Designing a minibinder for a Bacillales IDEAL domain-containing protein

The surface that this binder covers on its target, an IDEAL domain-containing protein from Bacillales, is built largely from loops, with contributions from helices and strands. Aromatic rings and a methionine offer nonpolar packing, while aspartates and glutamates place negative charge among them.

The target sequence is: MRLKFEIENDVSVLLDKRYGYDFYLDSFLEVLVHNIDSEFSLFSTTMHSTIIITFTELLIELYKTGHTQTFDPFGNANIYTLERISNDLKITNLSAFGDQVEYVHILNFTDFTNAYSKEMERYLKAMMAVEANIAEHPDYVLLFERLNMLKDLRREKE

The starting design, a helical minibinder of 69 residues, is: SEAAIRLAHRIYLDKQAGKLTVAITDEYIEQVTALFDESEGKDAKLTKKLGILLANVYKLRAEAAEAES

The two are predicted to dock like this:
Amino acid sequence: MRLKFEIENDVSVLLDKRYGYDFYLDSFLEVLVHNIDSEFSLFSTTMHSTIIITFTELLIELYKTGHTQTFDPFGNANIYTLERISNDLKITNLSAFGDQVEYVHILNFTDFTNAYSKEMERYLKAMMAVEANIAEHPDYVLLFERLNMLKDLRREKE
Amino acid sequence: SEAAIRLAHRIYLDKQAGKLTVAITDEYIEQVTALFDESEGKDAKLTKKLGILLANVYKLRAEAAEAES
């Protein structure tokens, strides 16, 4: 299993002094999940750095407690339920206005959290490689902290 | 587009501050709709993104309306 953060703006826009870092950090994101024989869109959003911070916090909480999490991202009207059942991760996507299930995916929880952490790390490293001063941005600080928390929980629970 | 990104950011800040009323969300719906209409037929990716944002602002309006009733 692999995850991909497909981001609207190229990371090189961090170098454009006219717009500031938020021109990249707030741009559109699509999170894709790639399995051997399939690829699907998990969610799409604006404000991508803020939403990655939020989603990572929900994964940490799901890892620590096993309690079902609700993901209500800004920039997307849908509501997502994240449920852990043993080592299965059940993700339900509900339409905001119709109570209609748009999808249900059942994923391996360990494989998902490993693939998510790997893509989040790649995302952070790509920003640092382009613009090291991003490390001072509040969103980057939170992203880095949340990634380390998730990685520490994985090592702890092996 | 910079305008869409900055508008989404402003709406987000007002949401986090608890400032989104029916009146304020109606103003934001008008602004997002204007960007959507301007992009339609010219930039399909931007139009789709603005449609996703617009649906979210309508949801925020519905929440504000319930809170104000």
């Amino acid at each position: 299993m692999r995850l991909k953060f497909e981001i609207e703006n190229d990371v090189s826009v961090l170098l454009d002094k006219r717009y500031g870092y938020d021109f990249y950090l707030d741009s559109f994101l699509e999170v894709l999940v790639h399995n051997i024989d399939s690829e699907f869109s998990l969610f799409s959003t604006t404000m991508h750095s803020t939403i990655i911070i939020t989603f990572t916090e929900l994964l940490i909480e799901l890892y620590k407690t096993g309690h079902t999490q609700t993901f209500d991202p800004f920039g997307n009207a849908n509501i997502y339920t994240l449920e852990r059942i043993s080592n299965d991760l059940k993700i339900t996507n509900l339409s905001a206005f119709g109570d209609q299930v748009e999808y249900v995916h059942i994923l391996n929880f360990t494989d998902f959290t490993n693939a998510y952490s790997k893509e989040m790390e790649r995302y952070l490293k790509a920003m640092m490689a382009v613009e090291a001063n991003i490390a001072e941005h509040p969103d980057y600080v939170l992203l880095f902290e949340r990634l380390n928390m998730l990685k520490d929980l994985r090592r702890e629970k092996e | 587009s910079e305008a869409a990104i900055r508008l989404a950011h402003r709406i987000y800040l007002d949401k986090q501050a608890g400032k989104l009323t029916v009146a304020i969300t109606d103003e934001y719906i008008e602004q997002v709709t204007a960007l959507f209409d301007e992009s339609e037929g010219k930039d399909a990716k931007l139009t789709k993104k603005l449609g996703i944002l617009l649906a979210n602002v309508y949801k925020l309006r519905a929440e504000a309306a319930e809170a104000e009733s």

The binder meets this surface with its first and third helices. All structures and binding outcomes here are computed, and none is measured. Each candidate is made from the template, meaning the best design so far.

1. Binder Ile5, in the first helix, rests against target Phe23, Asp26 and Ser27. What happens to predicted binding if we change isoleucine 5 to valine? It improves. Valine keeps the same partners with one carbon fewer, so it may simply fit the space more comfortably. This candidate becomes the template.

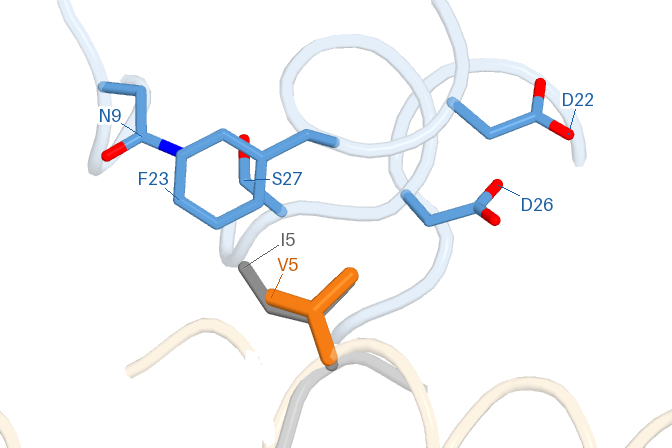
Isoleucine 5 to valine, with the old side chain gray, the new one orange and target residues, including Phe23, Asp26 and Ser27, blue. Only one of the repeated predictions is pictured each time, with dashes for its possible hydrogen bonds; a bond that most other predictions lack is treated as absent in the text.

2. Binder Ala8, a turn further along, touches target Thr46. Would changing alanine 8 to leucine make modelled binding worse or better? Much worse. The candidate cannot be placed reliably on the target, which suggests that leucine is too bulky for this spot. Alanine stays.

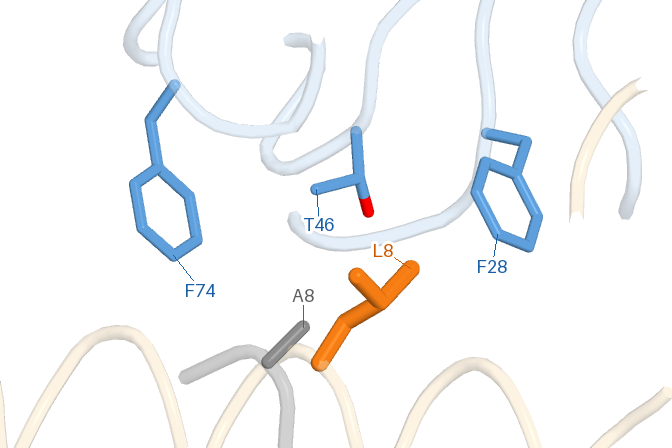
Alanine 8 to leucine, with target Phe28, Thr46 and Phe74.

3. Binder Lys49, in the third helix, lies against target Phe28. Is a candidate changing lysine 49 to histidine expected to bind better or worse than the template? Better. Histidine still meets Phe28, and the neighboring binder Lys48 gains a salt bridge to target Glu30. A compact ring may suit the aromatic partner better than a flexible, charged chain does. The change is kept.

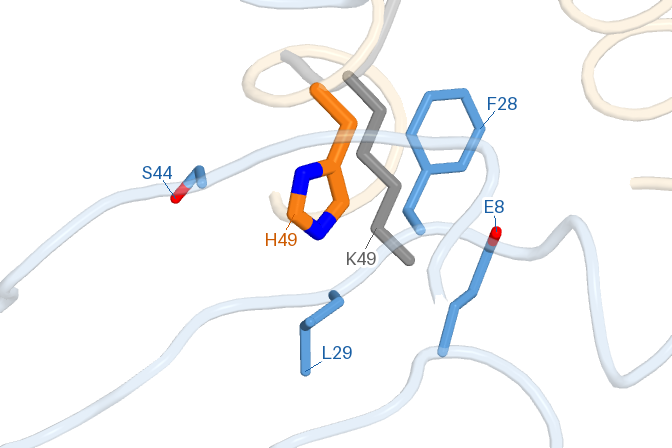
Lysine 49 to histidine, near target Glu8, Phe28, Leu29 and Ser44.

4. Binder Lys45, also in the third helix, forms a salt bridge with target Glu6. What happens to computed binding if we change lysine 45 to arginine? It is roughly unchanged. Arginine keeps the positive charge but only grazes target Glu6, Ile7 and Glu8, so the exact geometry of this bridge may matter little. The template keeps lysine.

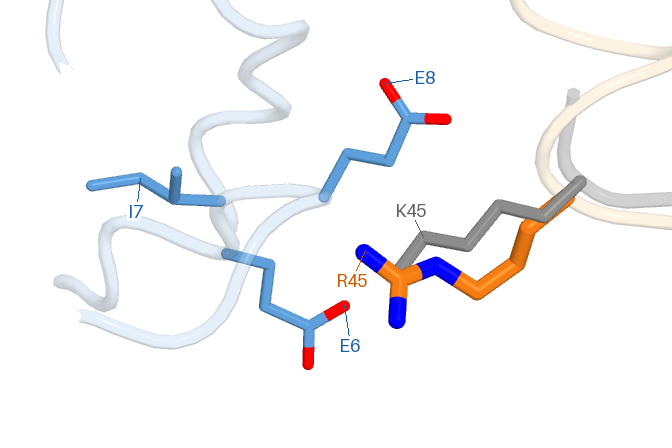
Lysine 45 to arginine, beside target Glu6, Ile7 and Glu8.

5. Binder Val5 sits against target Phe23, Asp26 and Ser27. Would changing valine 5 to histidine weaken or strengthen predicted binding? It weakens it. Histidine makes hydrogen bonds to target Glu8 and Asn9 and reaches Phe28, but leaves Asp26. Since valine also outperforms isoleucine, a small side chain seems to be worth more here than extra contacts. Valine remains.

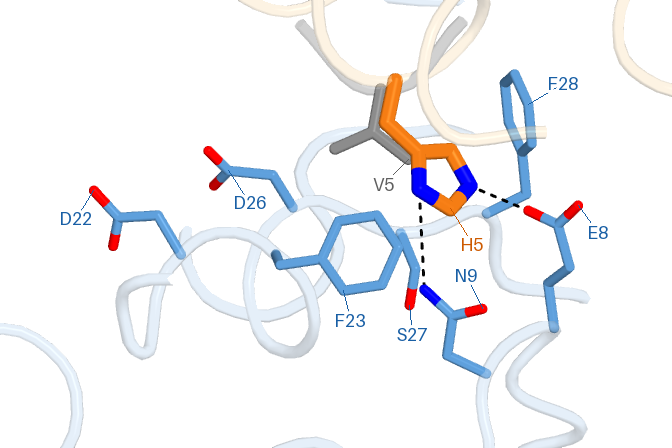
Valine 5 to histidine, among target Glu8, Asn9, Phe23, Asp26, Ser27 and Phe28.

6. Binder Ile11, in the first helix, touches target Phe74. Binder Lys59, in the third, forms a salt bridge with target Asp72 and lies against Ala77, hydrogen bonding to its backbone. With isoleucine 11 to tryptophan and lysine 59 to arginine, is the candidate predicted to bind better or worse than the template? Far worse. No dependable bound arrangement emerges, and both changes are dropped. Either larger side chain could crowd its site, but their effects cannot be separated.

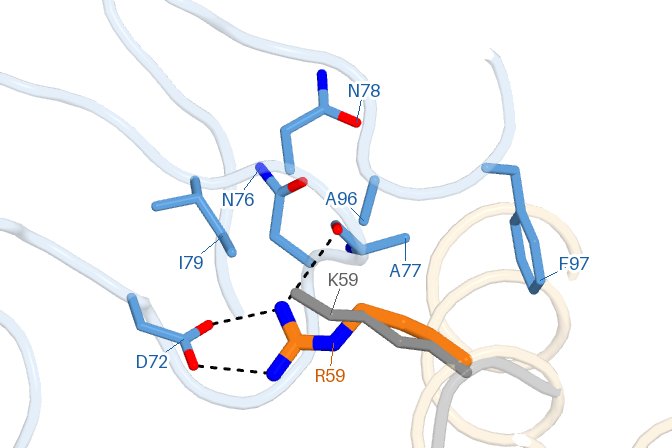
Lysine 59 to arginine, with target Asp72, Asn76, Ala77 and Phe97.

7. Binder His9, in the first helix, hydrogen bonds to target Asp26 and touches Met47. What becomes of modelled binding if we change histidine 9 to methionine? It gets much weaker, and the binder's position becomes uncertain. Methionine could offer nonpolar packing, but its side chain cannot donate a hydrogen bond to aspartate, a likely reason for the loss. The template is unchanged.

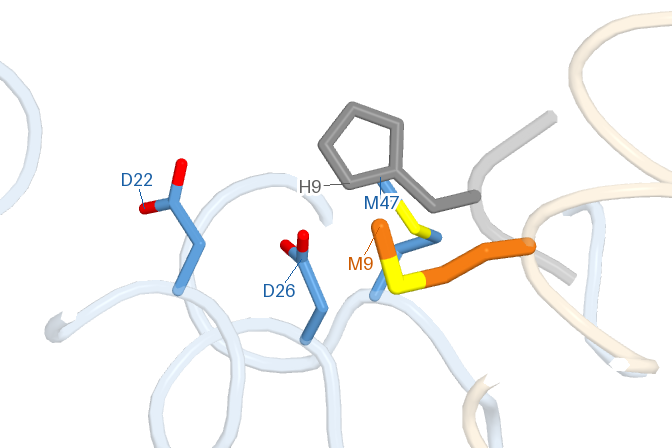
Histidine 9 to methionine, near target Asp22, Asp26 and Met47.

8. Binder Glu2, at the start of the first helix, lies against target Tyr19 and Phe23, while binder Lys59 holds target Asp72 and Ala77. Would glutamate 2 to lysine together with lysine 59 to arginine make expected binding worse or better? Much worse, with no trustworthy model of the complex. Arg59 has now appeared in two poor candidates, which casts suspicion on it, though the charge reversal at position 2 could also do harm. Neither change is kept.

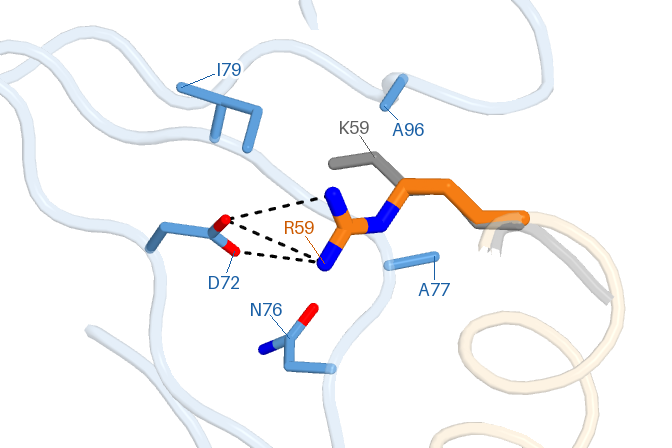
Lysine 59 to arginine, beside target Asp72, Asn76, Ala77 and Ile79.

9. Binder Lys59 offers target Asp72 and Ala77 both a charged tip and a hydrocarbon stem. Would a candidate changing lysine 59 to isoleucine be predicted to bind better or worse than the template? Far worse, so lysine stays. The candidate finds no well-defined seat on the target. Isoleucine can make neither the salt bridge nor the side-chain hydrogen bond, so nonpolar bulk alone appears insufficient.

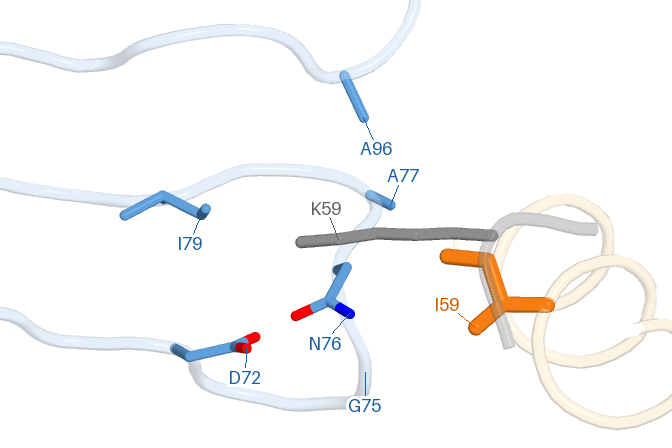
Lysine 59 to isoleucine, with target Asp72, Gly75, Asn76 and Ala77.

10. Binder Ala8 contacts target Thr46, and binder Lys45 pairs with target Glu6. What happens to predicted binding with alanine 8 to tryptophan and lysine 45 to arginine? It falls sharply, leaving no reliable contacts to inspect. Arg45 alone makes little difference, so tryptophan is the probable cause, in keeping with the crowding suspected for leucine at this position. Both changes are set aside.

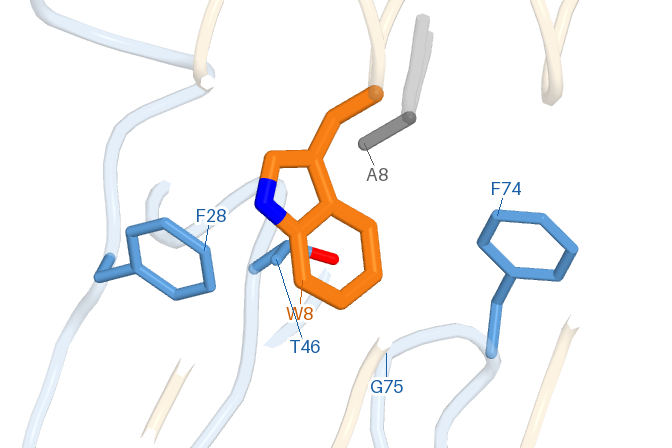
Alanine 8 to tryptophan, among target Phe28, Thr46, Phe74 and Gly75.

11. Binder Leu53, in the third helix, presses against target Phe74. Would changing leucine 53 to arginine make computed binding worse or better? Far worse, and the complex can no longer be modelled with confidence. A long, charged side chain probably pays a high price for giving up water in this nonpolar contact. Leucine is retained.

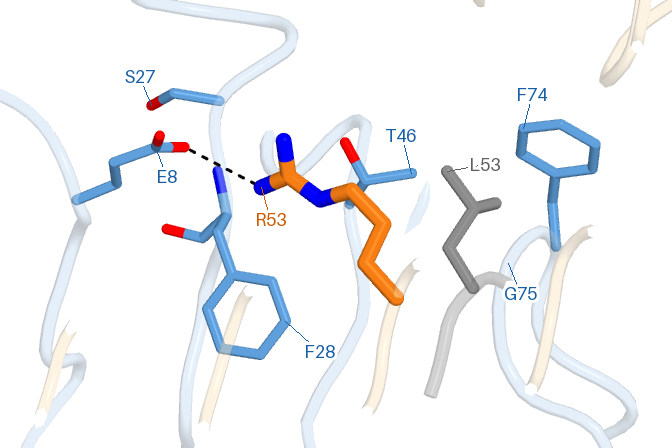
Leucine 53 to arginine, with target Phe28, Thr46, Phe74 and Gly75.

12. Binder Arg6, in the first helix, hydrogen bonds to the backbone of target Tyr19. Is a candidate changing arginine 6 to phenylalanine expected to bind better or worse than the template? Better. The new ring settles against target Tyr19 and Phe23. Aromatic packing seems to outweigh both the lost hydrogen bond and a new close approach of two negative charges, binder Asp43 and target Glu8. Phe6 joins the template.

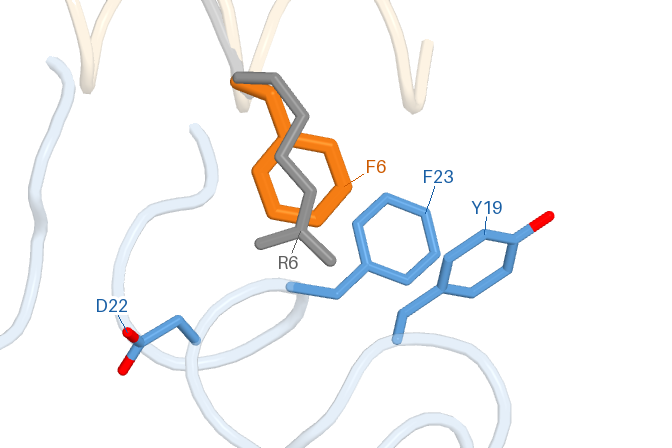
Arginine 6 to phenylalanine, beside target Tyr19, Asp22 and Phe23.

13. In this template, binder Lys59 keeps its bonds to target Asp72 and Ala77 and also touches Phe97. How does modelled binding respond if we change lysine 59 to glycine? It gets much weaker, with no clear placement of the binder. Glycine may loosen the helix, but the similar result with isoleucine points to the missing charged tip. Lysine stays.

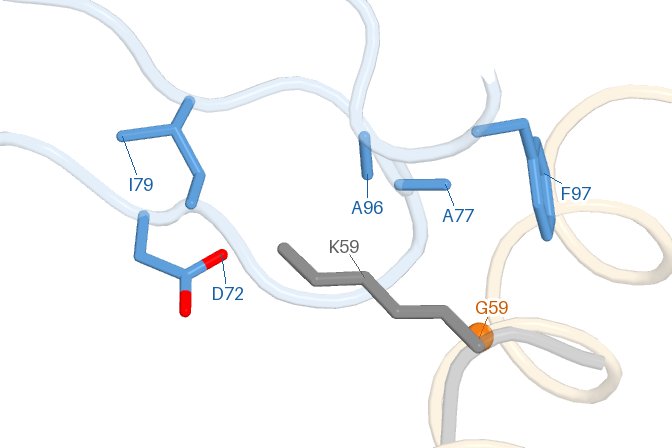
Lysine 59 to glycine, near target Asp72, Ala77 and Phe97.

14. Binder Leu60, in the third helix, only brushes target Phe74. Would changing leucine 60 to valine make predicted binding worse or better? Worse. Valine has no lasting contact with the target. Elsewhere, binder Ala4 loses its packing against target Phe28, and binder Asp43 moves away from target Glu8. These distant effects suggest that leucine, which is kept, helps set how the helices sit.

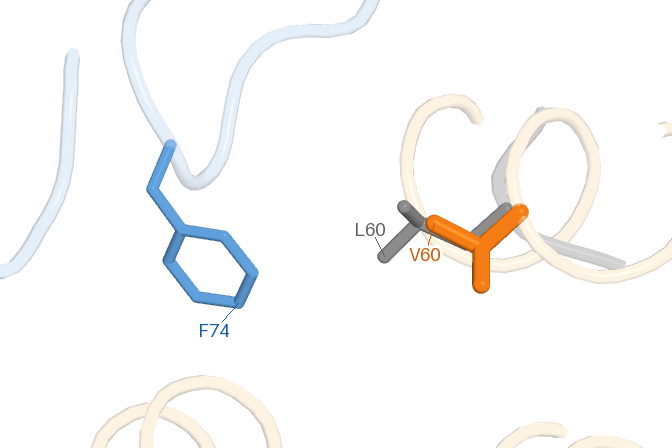
Leucine 60 to valine, with target Phe74.

15. Binder His9 engages target Asp26 and Met47, whereas binder Ala64, late in the third helix, has no consistent target partner. With histidine 9 to methionine and alanine 64 to valine, is computed binding better or worse than the template's? Far worse, and the bound structure is uncertain. Met9 alone has the same effect on an earlier template, so it probably accounts for the loss, and Val64 offers no rescue. Neither is carried forward.

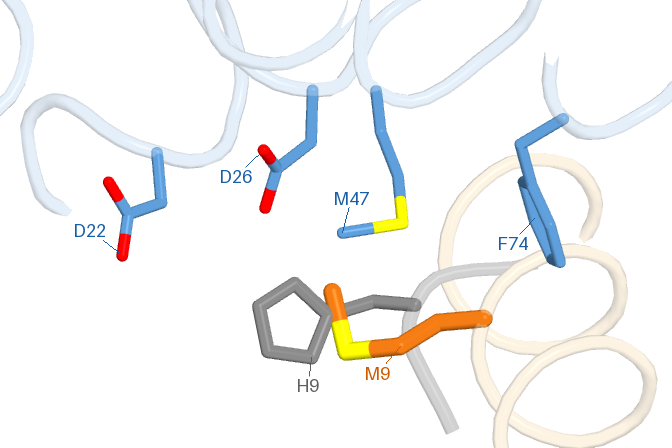
Histidine 9 to methionine, among target Asp22, Asp26, Met47 and Phe74.

16. Binder Leu50, in the third helix, makes only glancing contact with target Phe28. What happens to expected binding if we change leucine 50 to lysine? It gets much weaker. Lysine finds no stable partner on the target. Binder Ala4 and Leu53 lose their packing against target Phe28 and Phe74, respectively, although binder Asn56 gains a hydrogen bond to the Phe74 backbone and binder Asp43 draws away from target Glu8. Leucine may support the binder's own nonpolar core, where a charge would disturb the binding face. It stays.

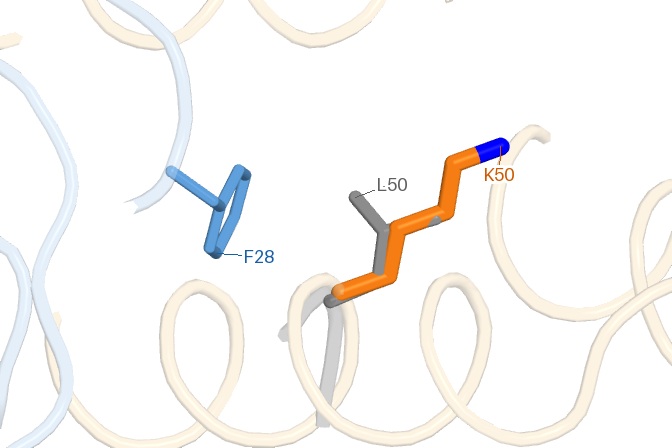
Leucine 50 to lysine, with target Phe28.

17. Binder Leu53 still rests on target Phe74. Would changing leucine 53 to proline make modelled binding worse or better? Much worse, with no convincing bound position. Proline lacks the backbone hydrogen that a helix needs and, like arginine, probably fails to replace leucine's nonpolar fit. The change is discarded.

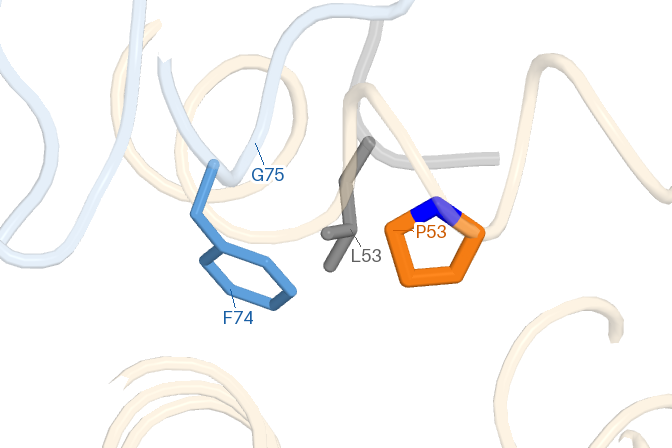
Leucine 53 to proline, overlaid on the template's bound position, with target Phe74 and Gly75.

18. Binder His9 hydrogen bonds to target Asp26 and touches Met47, while binder Ile52, in the third helix, lies against target Asn76. With histidine 9 to arginine and isoleucine 52 to aspartate, is the candidate predicted to bind better or worse than the template? Better. Arg9 forms salt bridges with target Asp22 and Asp26 while still touching Met47. Asp52 stays against target Asn76 and adds a hydrogen bond to Ser44, and binder Leu53 gains a hydrogen bond between its backbone and that of target Gly75. Both new side chains seem suited to their polar neighbors, but neither can be credited alone. Both are kept.

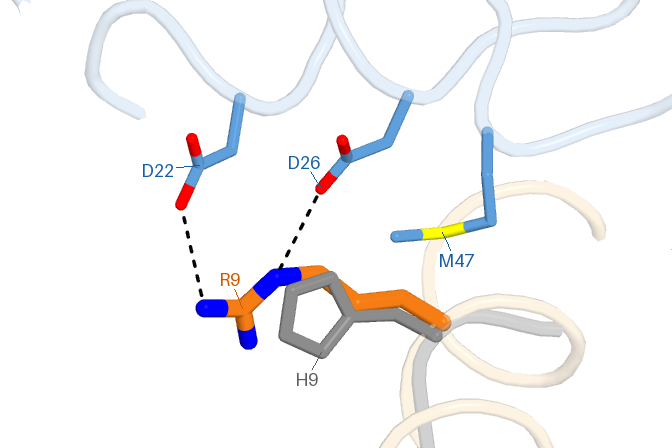
Histidine 9 to arginine, beside target Asp22, Asp26 and Met47.

This candidate is the best design overall. It carries isoleucine 5 to valine, arginine 6 to phenylalanine, histidine 9 to arginine, lysine 49 to histidine and isoleucine 52 to aspartate. It is predicted to bind far better than the starting design, and its interface is modelled with confidence.

Its sequence is: SEAAVFLARRIYLDKQAGKLTVAITDEYIEQVTALFDESEGKDAKLTKHLGDLLANVYKLRAEAAEAES

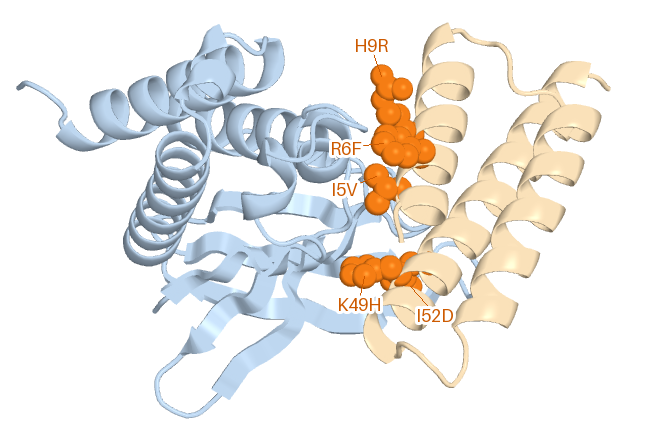
The whole final complex, with the target pale blue, the binder pale orange and the side chains that differ from the start as orange spheres.

The predictions favor a binder that covers the target's aromatic rings with side chains of fitting size. On the first helix, that means a compact valine at position 5 against target Phe23 and Phe28, and an aromatic ring at 6 against target Tyr19 and Phe23. On the third, it means histidine at 49 against target Phe28 and leucine at 53 against target Phe74, which binder Ile11 and Tyr12 also cover.

Around this packing, they favor positive groups that reach the target's aspartates: lysine at binder position 59 for Asp72, and arginine at 9 for Asp22 and Asp26. The support for that arginine comes only in combination with aspartate at 52, which hydrogen bonds to target Ser44.

The predictions disfavor bulk at binder position 8, histidine at 5, side chains that cannot donate a hydrogen bond at 9 or 59, and arginine or proline at 53. They also favor keeping the leucines at 50 and 60, which hardly meet the target yet appear to hold the binding face in shape.